Side-chain preferences of a minibinder against a Plesiomonas toxin

An isoleucine set in a loop, just beyond a glutamine and an arginine, was the landmark of the site studied on a toxin from Plesiomonas. The target sequence, which may represent one domain of the protein, was: MPTQTAFPARLSPITEWQIVLTQLLKTHYGLALNDTPFSDEQAIRTSIHAGLTLSEALNSFVDKYNLQRIDQVAFYCDPTPYISAYDIQRARRITGLAAIH

The starting minibinder, 73 residues long, was: QNAFFRYFKGSLAYARAYFIKNFRGFDEAEAEELLQEFLKQLSPKEAKKLKKMYERMKKNMKIARKIRAEKAQ

Folding the sequences together gives this model.
Amino acid sequence: MPTQTAFPARLSPITEWQIVLTQLLKTHYGLALNDTPFSDEQAIRTSIHAGLTLSEALNSFVDKYNLQRIDQVAFYCDPTPYISAYDIQRARRITGLAAIH
Amino acid sequence: QNAFFRYFKGSLAYARAYFIKNFRGFDEAEAEELLQEFLKQLSPKEAKKLKKMYERMKKNMKIARKIRAEKAQ
Repeated sequence: MPTQTAFPARLSPITEWQIVLTQLLKTHYGLALNDTPFSDEQAIRTSIHAGLTLSEALNSFVDKYNLQRIDQVAFYCDPTPYISAYDIQRARRITGLAAIH
Repeated sequence: QNAFFRYFKGSLAYARAYFIKNFRGFDEAEAEELLQEFLKQLSPKEAKKLKKMYERMKKNMKIARKIRAEKAQ
């Protein structure tokens, strides 16, 4: 009796990560998924199994390679290079993923 | 004047979206030429913002290419 584990026509957690990461990378860094280790499903699976959130996994990559945000140059101060919880929520909303329930 | 840019609304948001969508398909000379065309139609303040975004996109892409080249060895 799984009440909320998954939907029958649902996207896998890996597919959801791929969709959200694609949106975040494009919008905030000007990159594609293929520019990162996350184009490999096993890298996503390993991150999930390690207990990392999507933001933690992406921010680790950003930090390791010193990536710069491209979308905060229109805003006030020196931008953080990192993805915030707000960025995640917006990306999920834009992509229309099941997390909107 | 470039005919394509006559229909450009002089909007920083449009120029940014266009680069985000298309930057990966341009070689460096093509990207620079397009940048200069957009800069002509933006205010000085907006032009600075677009240039900064563009330079950051270039830096990130260089990093990405280096990572991919190292993994292919």

All structures and binding effects described here were computed, and none was measured.

That isoleucine, the toxin's Ile70, met the binder's second and fourth helices. The fourth continued past the toxin's Gln68 and Leu67 to its helical residues Phe61, Tyr65 and Asp35. Each variant was made from the best design so far, called the parent, and compared with it.

The first variant changed methionine 53 to phenylalanine and lysine 59 to valine, both in the fourth helix, where they had rested against the toxin's Ile70 and Gln68 respectively. Predicted binding was stronger, and this became the parent. Both new residues kept those partners, while the binder's Met57, Asn60 and Ile67 gained contacts with Gly30, Gln68 and Thr36 respectively. Less flexible nonpolar side chains may have seated the helix better, although their contributions could not be separated.

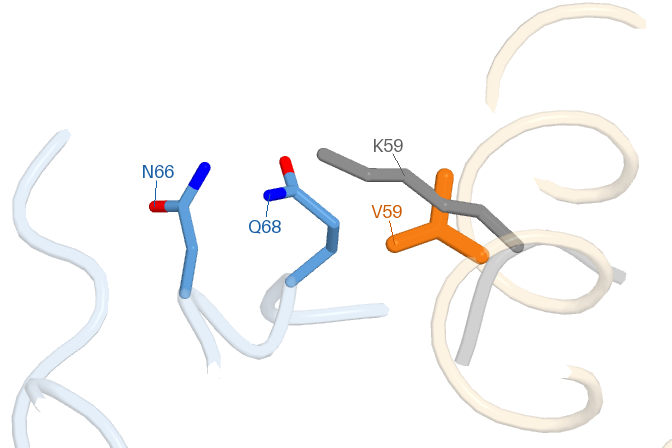
Lysine 59 to valine beside Asn66 and Gln68, with the old side chain gray, the new one orange and the toxin's residues blue. Dashes in these pictures mark polar contacts in a single prediction; a bond that most other predictions lack is treated as absent in the text.

Arginine 16, which only grazed the toxin's Val73 from the second helix, was changed to glutamate. Predicted affinity rose, and the mutation was kept. Glu16 made no lasting contact with the toxin, so the cause was unclear; reducing the binder's considerable positive charge may have helped.

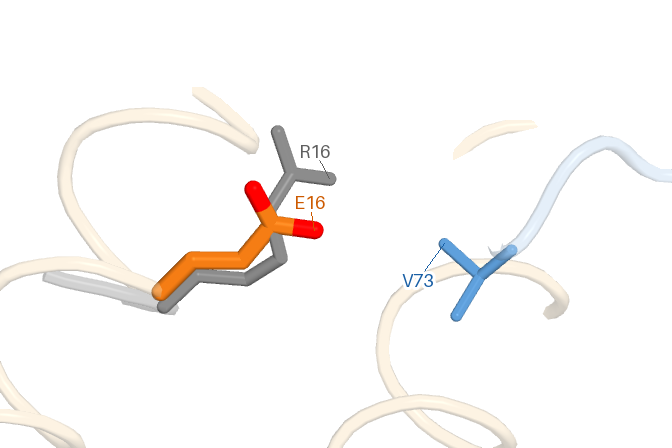
Arginine 16 to glutamate, with the toxin's Val73.

Methionine 57 to valine altered a fourth-helix residue that lay against the toxin's Gly30 and Ile70. The modelled interaction got weaker, and methionine was retained. Valine touched Ile70 but not Gly30, although the binder's Lys49 gained a contact with Ala74. The shorter side chain probably could not span both loops.

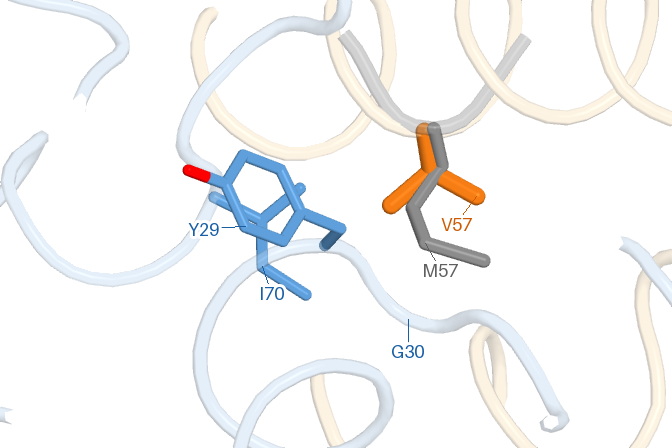
Methionine 57 to valine near the toxin's Tyr29, Gly30 and Ile70.

In the second helix, phenylalanine 23, which had no regular partner on the toxin, was changed to methionine. This variant became the parent, since predicted binding was stronger. Met23 also stayed clear of the toxin, and the binder's Asn60 lost its contact with Leu67. The contacts did not explain the gain.

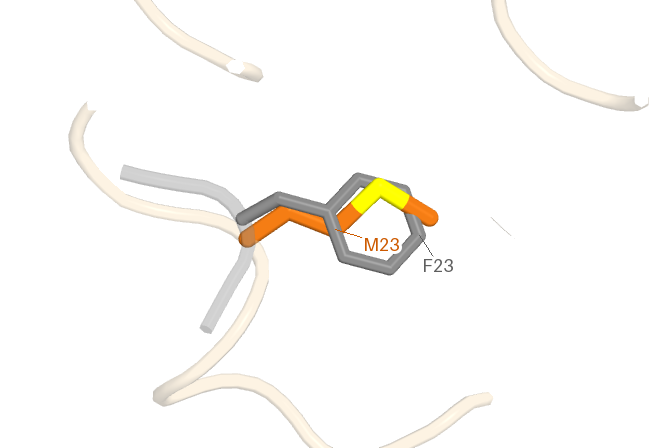
Phenylalanine 23 to methionine, with no toxin residue near enough to be drawn.

Isoleucine 67 to arginine replaced a fourth-helix residue nestled among the toxin's Thr36, Pro37, Phe61 and Tyr65. Predicted affinity fell sharply, and the parent stood. Arginine kept Thr36 and Pro37 but lost both aromatic rings, while the binder's Arg24 gained a hydrogen bond to the Gly30 backbone. A long, charged side chain seemed poorly suited to this largely nonpolar patch.

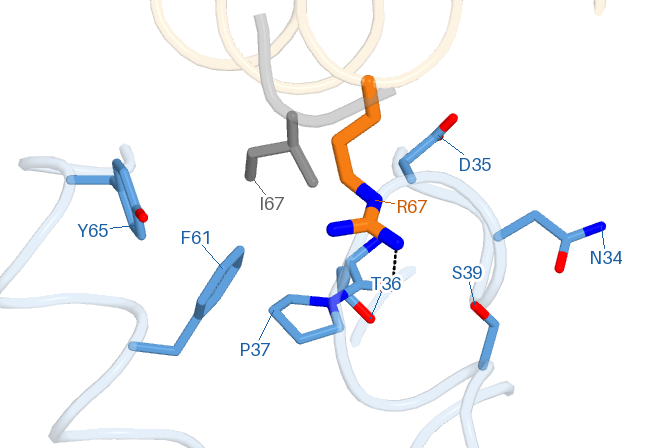
Isoleucine 67 to arginine among toxin residues including Thr36, Pro37, Phe61 and Tyr65.

Another variant returned phenylalanine 53 to methionine and changed methionine 61 to tyrosine. The former had lain against the toxin's Ile70, and the latter had brushed Gly30 and Leu31. Predicted binding was weaker, so neither was kept. Tyr61 touched Leu31 and hydrogen-bonded to the Gly30 backbone, and Met53 still met Ile70. However, the binder's Ile20 and Met57 left Gly30, and Ile67 left Thr36, suggesting that either mutation might have shifted the surrounding packing.

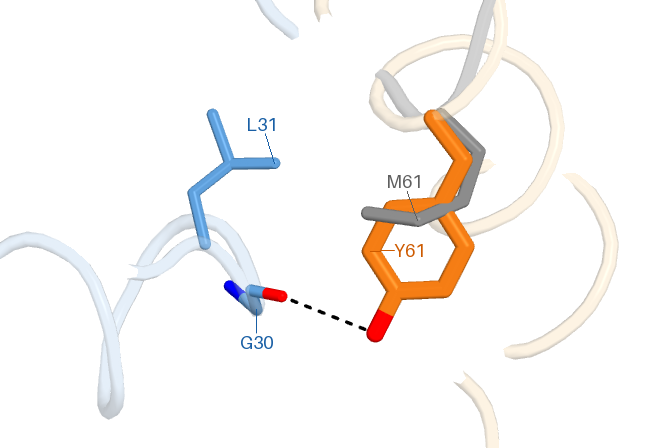
Methionine 61 to tyrosine beside the toxin's Gly30 and Leu31.

Serine 43, a binder loop residue with no persistent toxin contact, was changed to proline. Predicted affinity was essentially unchanged, and serine stayed. Proline likewise made no contact, and the loop apparently tolerated its rigidity.

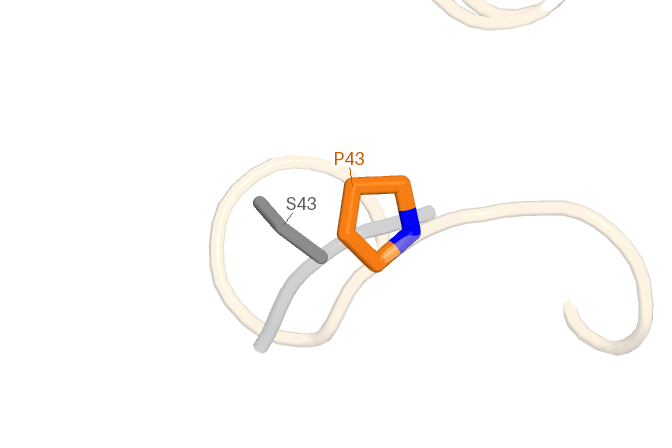
Serine 43 to proline, with no toxin residue within drawing range.

Methionine 61 to isoleucine was combined with isoleucine 67 to phenylalanine, altering the light contact with the toxin's Gly30 and Leu31 and the packing around Phe61 and Tyr65. The modelled interaction got weaker, and the pair was discarded. Ile61 lost touch with the toxin, and Phe67 met Asp35, Thr36 and Pro37 but neither aromatic ring. The binder's Lys71 also lost a hydrogen bond to the Thr36 backbone. Phenylalanine may have been too bulky, though position 61 could also have contributed.

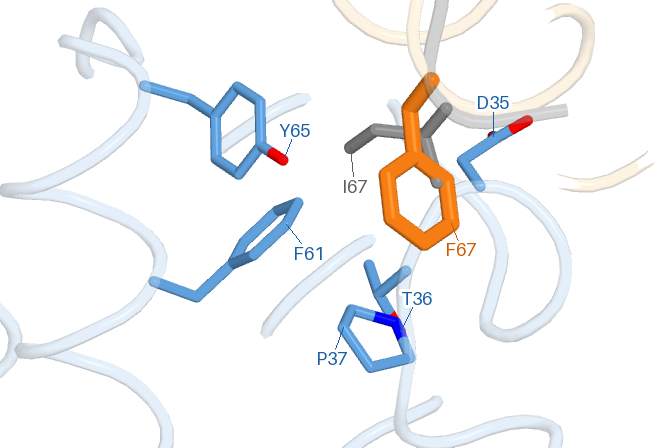
Isoleucine 67 to phenylalanine near the toxin's Asp35, Thr36, Pro37, Phe61 and Tyr65.

Valine 59, adjoining the toxin's Gln68, was changed to isoleucine. The modelled interaction held level, and the parent was retained. Isoleucine made the same contact, so its extra carbon seemed to add little.

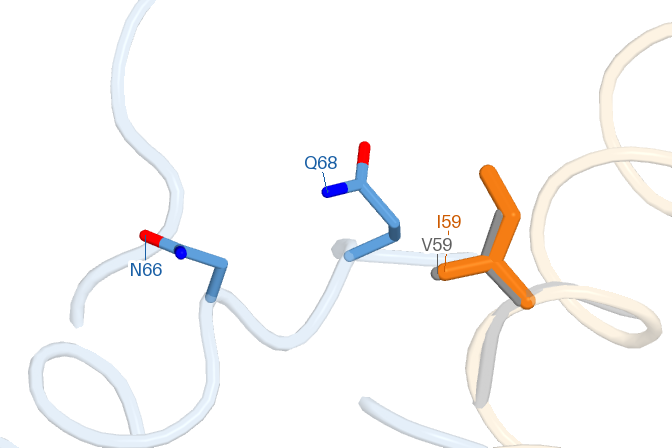
Valine 59 to isoleucine beside the toxin's Asn66 and Gln68.

Asparagine 60 to glutamine lengthened a fourth-helix side chain that hydrogen-bonded to the backbone of the toxin's Tyr29 and Gln68 and also nestled against Gln68. Predicted binding was much weaker, and asparagine remained. Glutamine kept both hydrogen bonds, but it no longer packed against Gln68, and neither did the binder's Arg56 or Val59. Accommodating the extra methylene probably pushed the helix away from that residue.

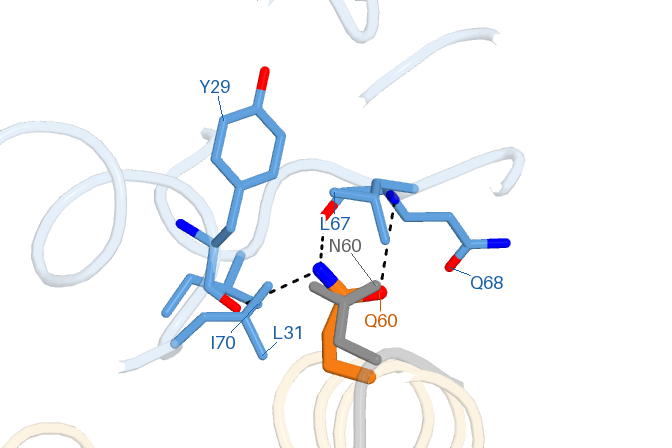
Asparagine 60 to glutamine among the toxin's Tyr29, Leu31, Leu67, Gln68 and Ile70.

Arginine 56 to glutamine was paired with isoleucine 67 to asparagine. The arginine had lain along the toxin's Gln68 and hydrogen-bonded to the Arg69 backbone; the isoleucine had occupied the aromatic patch. Predicted affinity fell, and neither was adopted. Gln56 preserved the arginine's contacts, whereas Asn67 touched only Asp35 and Thr36. Lost nonpolar packing at position 67 was therefore the likelier, though unproven, cause.

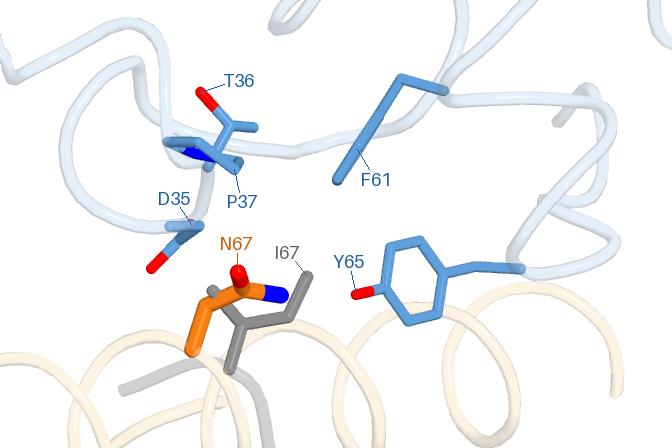
Isoleucine 67 to asparagine, with the toxin's Asp35, Thr36, Pro37, Phe61 and Tyr65.

Lysine 52 to methionine and phenylalanine 53 to methionine changed fourth-helix neighbours, the first by then without a stable partner and the second against the toxin's Ile70. The parent stayed, as predicted binding was weaker. Met52 reached Gln72 and Met53 kept Ile70, but the binder's Ile20 and Met57 again left Gly30, and Ile67 left Thr36. These same losses had accompanied the earlier return to Met53, suggesting that the phenylalanine ring supported the wider interface.

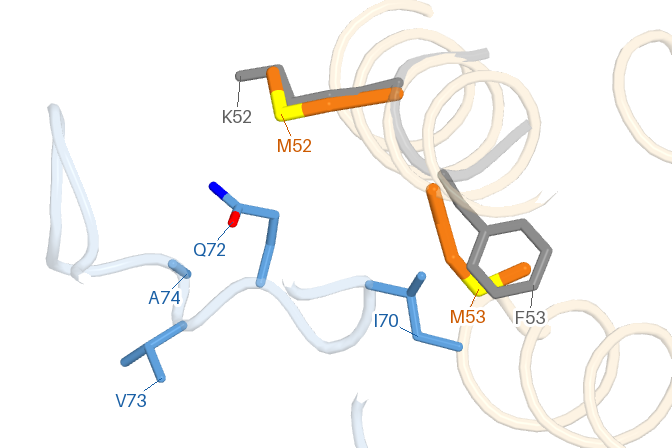
Lysine 52 to methionine and phenylalanine 53 to methionine near the toxin's Ile70, Gln72, Val73 and Ala74.

Isoleucine 63 to alanine and arginine 68 to serine shortened fourth-helix residues that had, respectively, touched the toxin's Tyr65 and Leu67 and formed a salt bridge with Asp35. Predicted affinity hardly moved, and the parent was kept. Ala63 retained only Tyr65, and Ser68 had no partner. New contacts from the binder's Asn60 to Leu67 and Glu70 to Tyr65 may have compensated, or the lost ones may have mattered little.

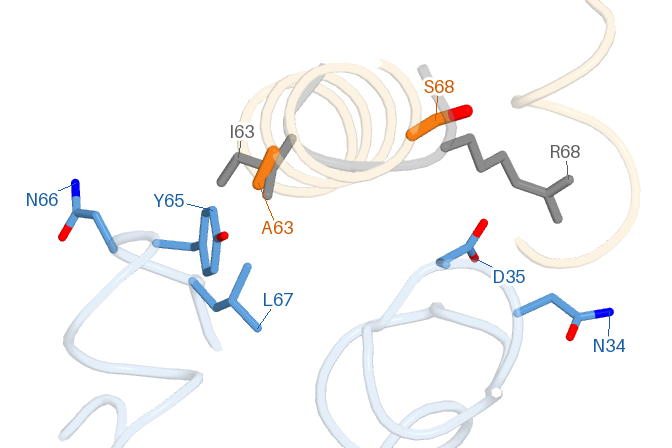
Isoleucine 63 to alanine and arginine 68 to serine near the toxin's Asp35, Tyr65 and Leu67.

Isoleucine 67 to valine, at the aromatic patch, was tested with arginine 68 to glycine, at the salt bridge to the toxin's Asp35. Predicted binding was about the same, leaving the parent in place. Valine kept all of isoleucine's partners, probably because it shares that branched, nonpolar shape. Glycine made no contact, so the salt bridge again appeared dispensable, although the binder's Lys66 and Glu70 gained contacts with Tyr65.

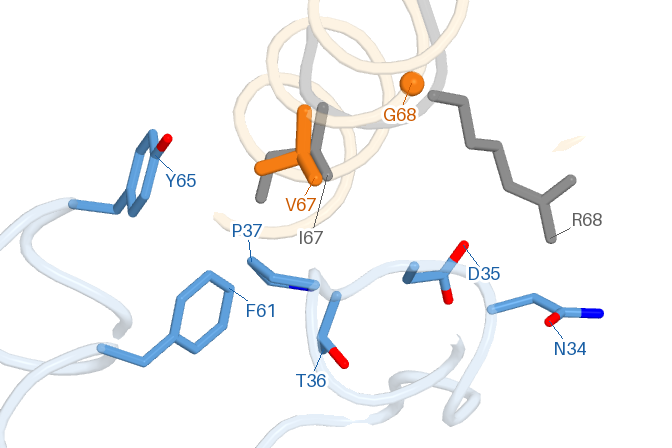
Isoleucine 67 to valine and arginine 68 to glycine near the toxin's Asp35, Thr36, Pro37, Phe61 and Tyr65.

Arginine 56 to phenylalanine and isoleucine 67 to methionine replaced the residues facing the toxin's Gln68 and Arg69 and its aromatic patch. The modelled interaction got far weaker, and both were dropped. Phe56 touched Gln68 and Val73 but could not hydrogen-bond to the Arg69 backbone. Met67 kept the rings and Thr36 but lost Pro37, and the binder's Lys71 lost its bonds to the Asn34 and Thr36 backbone. Either set of losses could have been responsible.

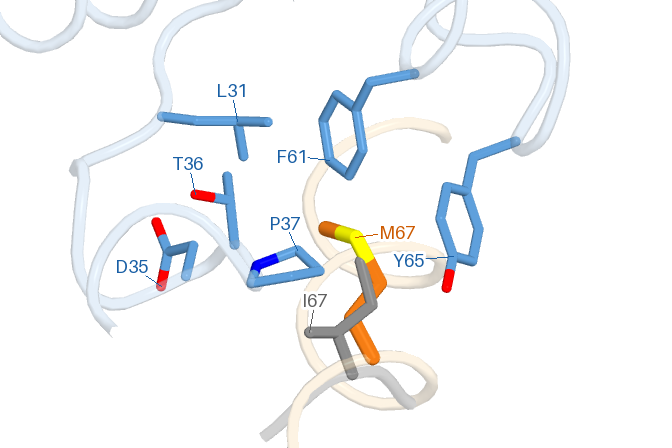
Isoleucine 67 to methionine among toxin residues including Thr36, Pro37, Phe61 and Tyr65.

Lysine 21 to glutamate, in the second helix, accompanied phenylalanine 26 to methionine, in a binder loop; neither original residue engaged the toxin consistently. Predicted affinity rose, and this became the parent. Glu21 formed a salt bridge with the toxin's Lys26, while Met26 remained unengaged. Exchanging a like charge for an opposite one was a plausible explanation, but it was not tested alone.

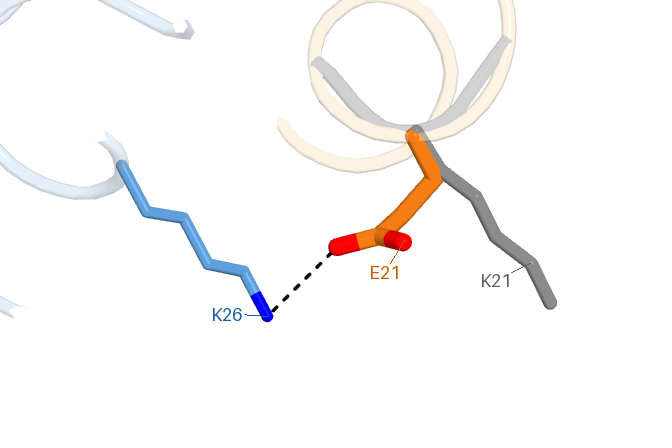
Lysine 21 to glutamate beside the toxin's Lys26.

Lysine 48 to leucine and phenylalanine 53 to isoleucine altered fourth-helix residues that skimmed the toxin's Phe75 and leaned on Ile70, respectively. Predicted binding was far weaker, and the parent stood. Leu48 made no contact, Ile53 scarcely reached Ile70, and the binder's Ile20 and Met57 once more left Gly30. This fitted a need for a large side chain at position 53, although the leucine could not be excluded as a cause.

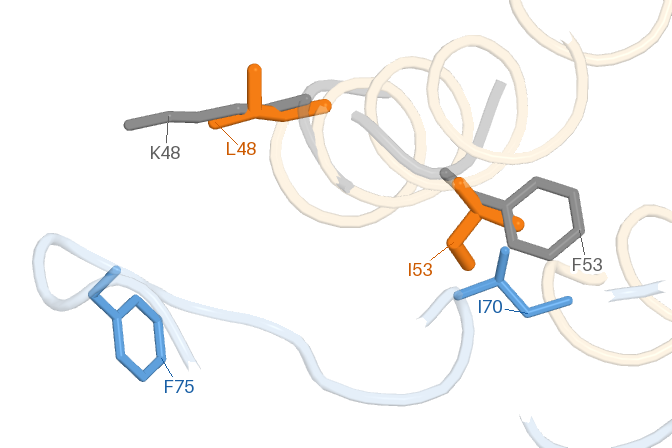
Lysine 48 to leucine and phenylalanine 53 to isoleucine, with the toxin's Ile70 and Phe75.

Lysine 71, near the end of the fourth helix, was changed to glutamate. It had hydrogen-bonded to the backbone of the toxin's Asn34 and Thr36 and to the side chains of Asn34 and Ser39. Predicted affinity fell, so lysine was retained. Glutamate only brushed Thr36 and Pro37, presumably because a carboxylate cannot donate hydrogen bonds to the oxygens there.

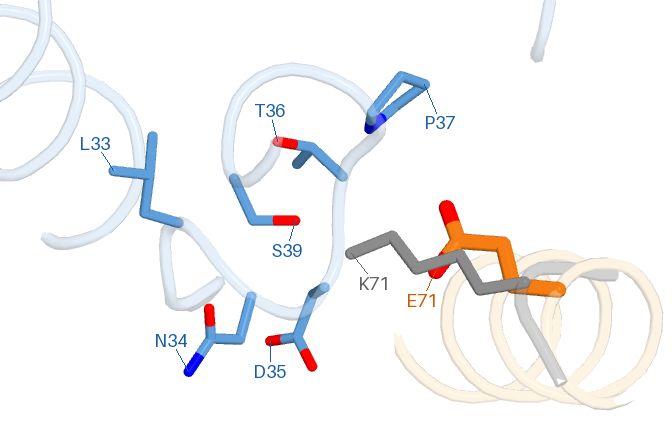
Lysine 71 to glutamate near toxin residues including Asn34, Thr36, Pro37 and Ser39.

Arginine 56 to valine was combined with arginine 68 to leucine. The former had engaged the toxin's Gln68 and Arg69 backbone, and the latter Asn34 and Asp35. The modelled interaction got weaker, and neither was carried forward. Val56 touched Gln68 and Ile70 without the hydrogen bond, Leu68 had no partner, and the binder's Val59 and Asn60 stopped packing against Gln68. Since other replacements of Arg68 had been tolerated, position 56 was the likelier source.

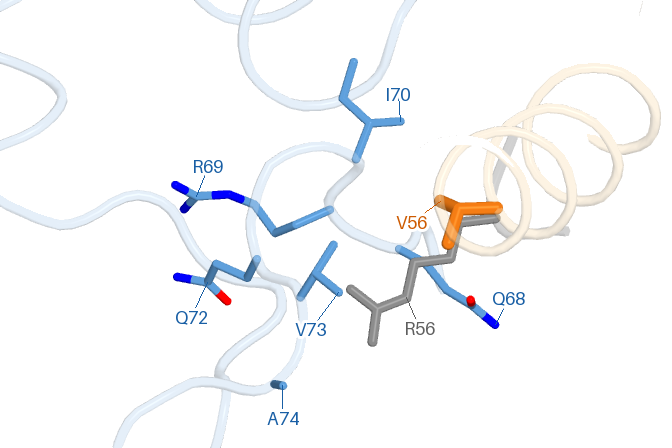
Arginine 56 to valine near toxin residues including Gln68, Arg69 and Ile70.

The best design overall carried Glu16, Glu21, Met23, Met26, Phe53 and Val59. Its predicted binding was far stronger than that of the starting design, and its interface was modelled with confidence. Its sequence was: QNAFFRYFKGSLAYAEAYFIENMRGMDEAEAEELLQEFLKQLSPKEAKKLKKFYERMKVNMKIARKIRAEKAQ

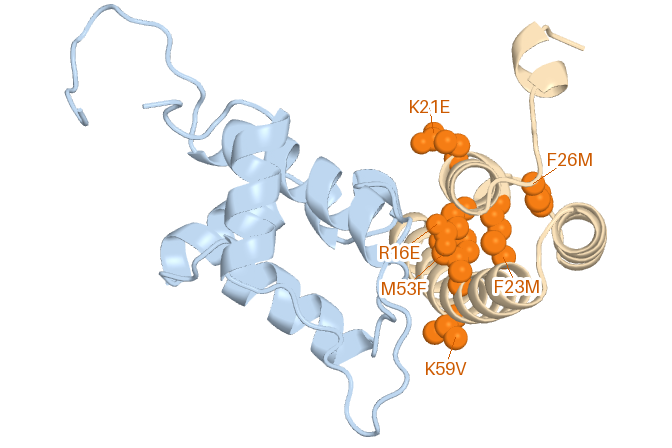
The final complex, with the toxin pale blue, the binder pale orange and the side chains that differ from the start as orange spheres.

The predictions favored a binder anchored along its fourth helix. Around the toxin's Ile70 and Gly30, they favored phenylalanine at binder position 53 and the reach of methionine at 57, alongside Ile20. Along the Gln68 loop, they favored asparagine at 60, valine or isoleucine at 59, and probably a hydrogen-bond donor at 56. The patch formed by Phe61 and Tyr65 suited isoleucine or valine at binder position 67, and the oxygens around Asn34 suited lysine at 71. In the second helix, the predictions favored glutamate at 16, methionine at 23 and probably glutamate at 21, facing the toxin's Lys26. Binder positions 43, 63 and 68 appeared more permissive. The changes to avoid were lengthening Asn60, shortening Met57, reversing the charge of Lys71 and placing arginine at 67. On evidence from paired mutations only, the predictions also disfavored smaller residues at 53, nonpolar ones at 56, and polar, aromatic or long side chains at 67.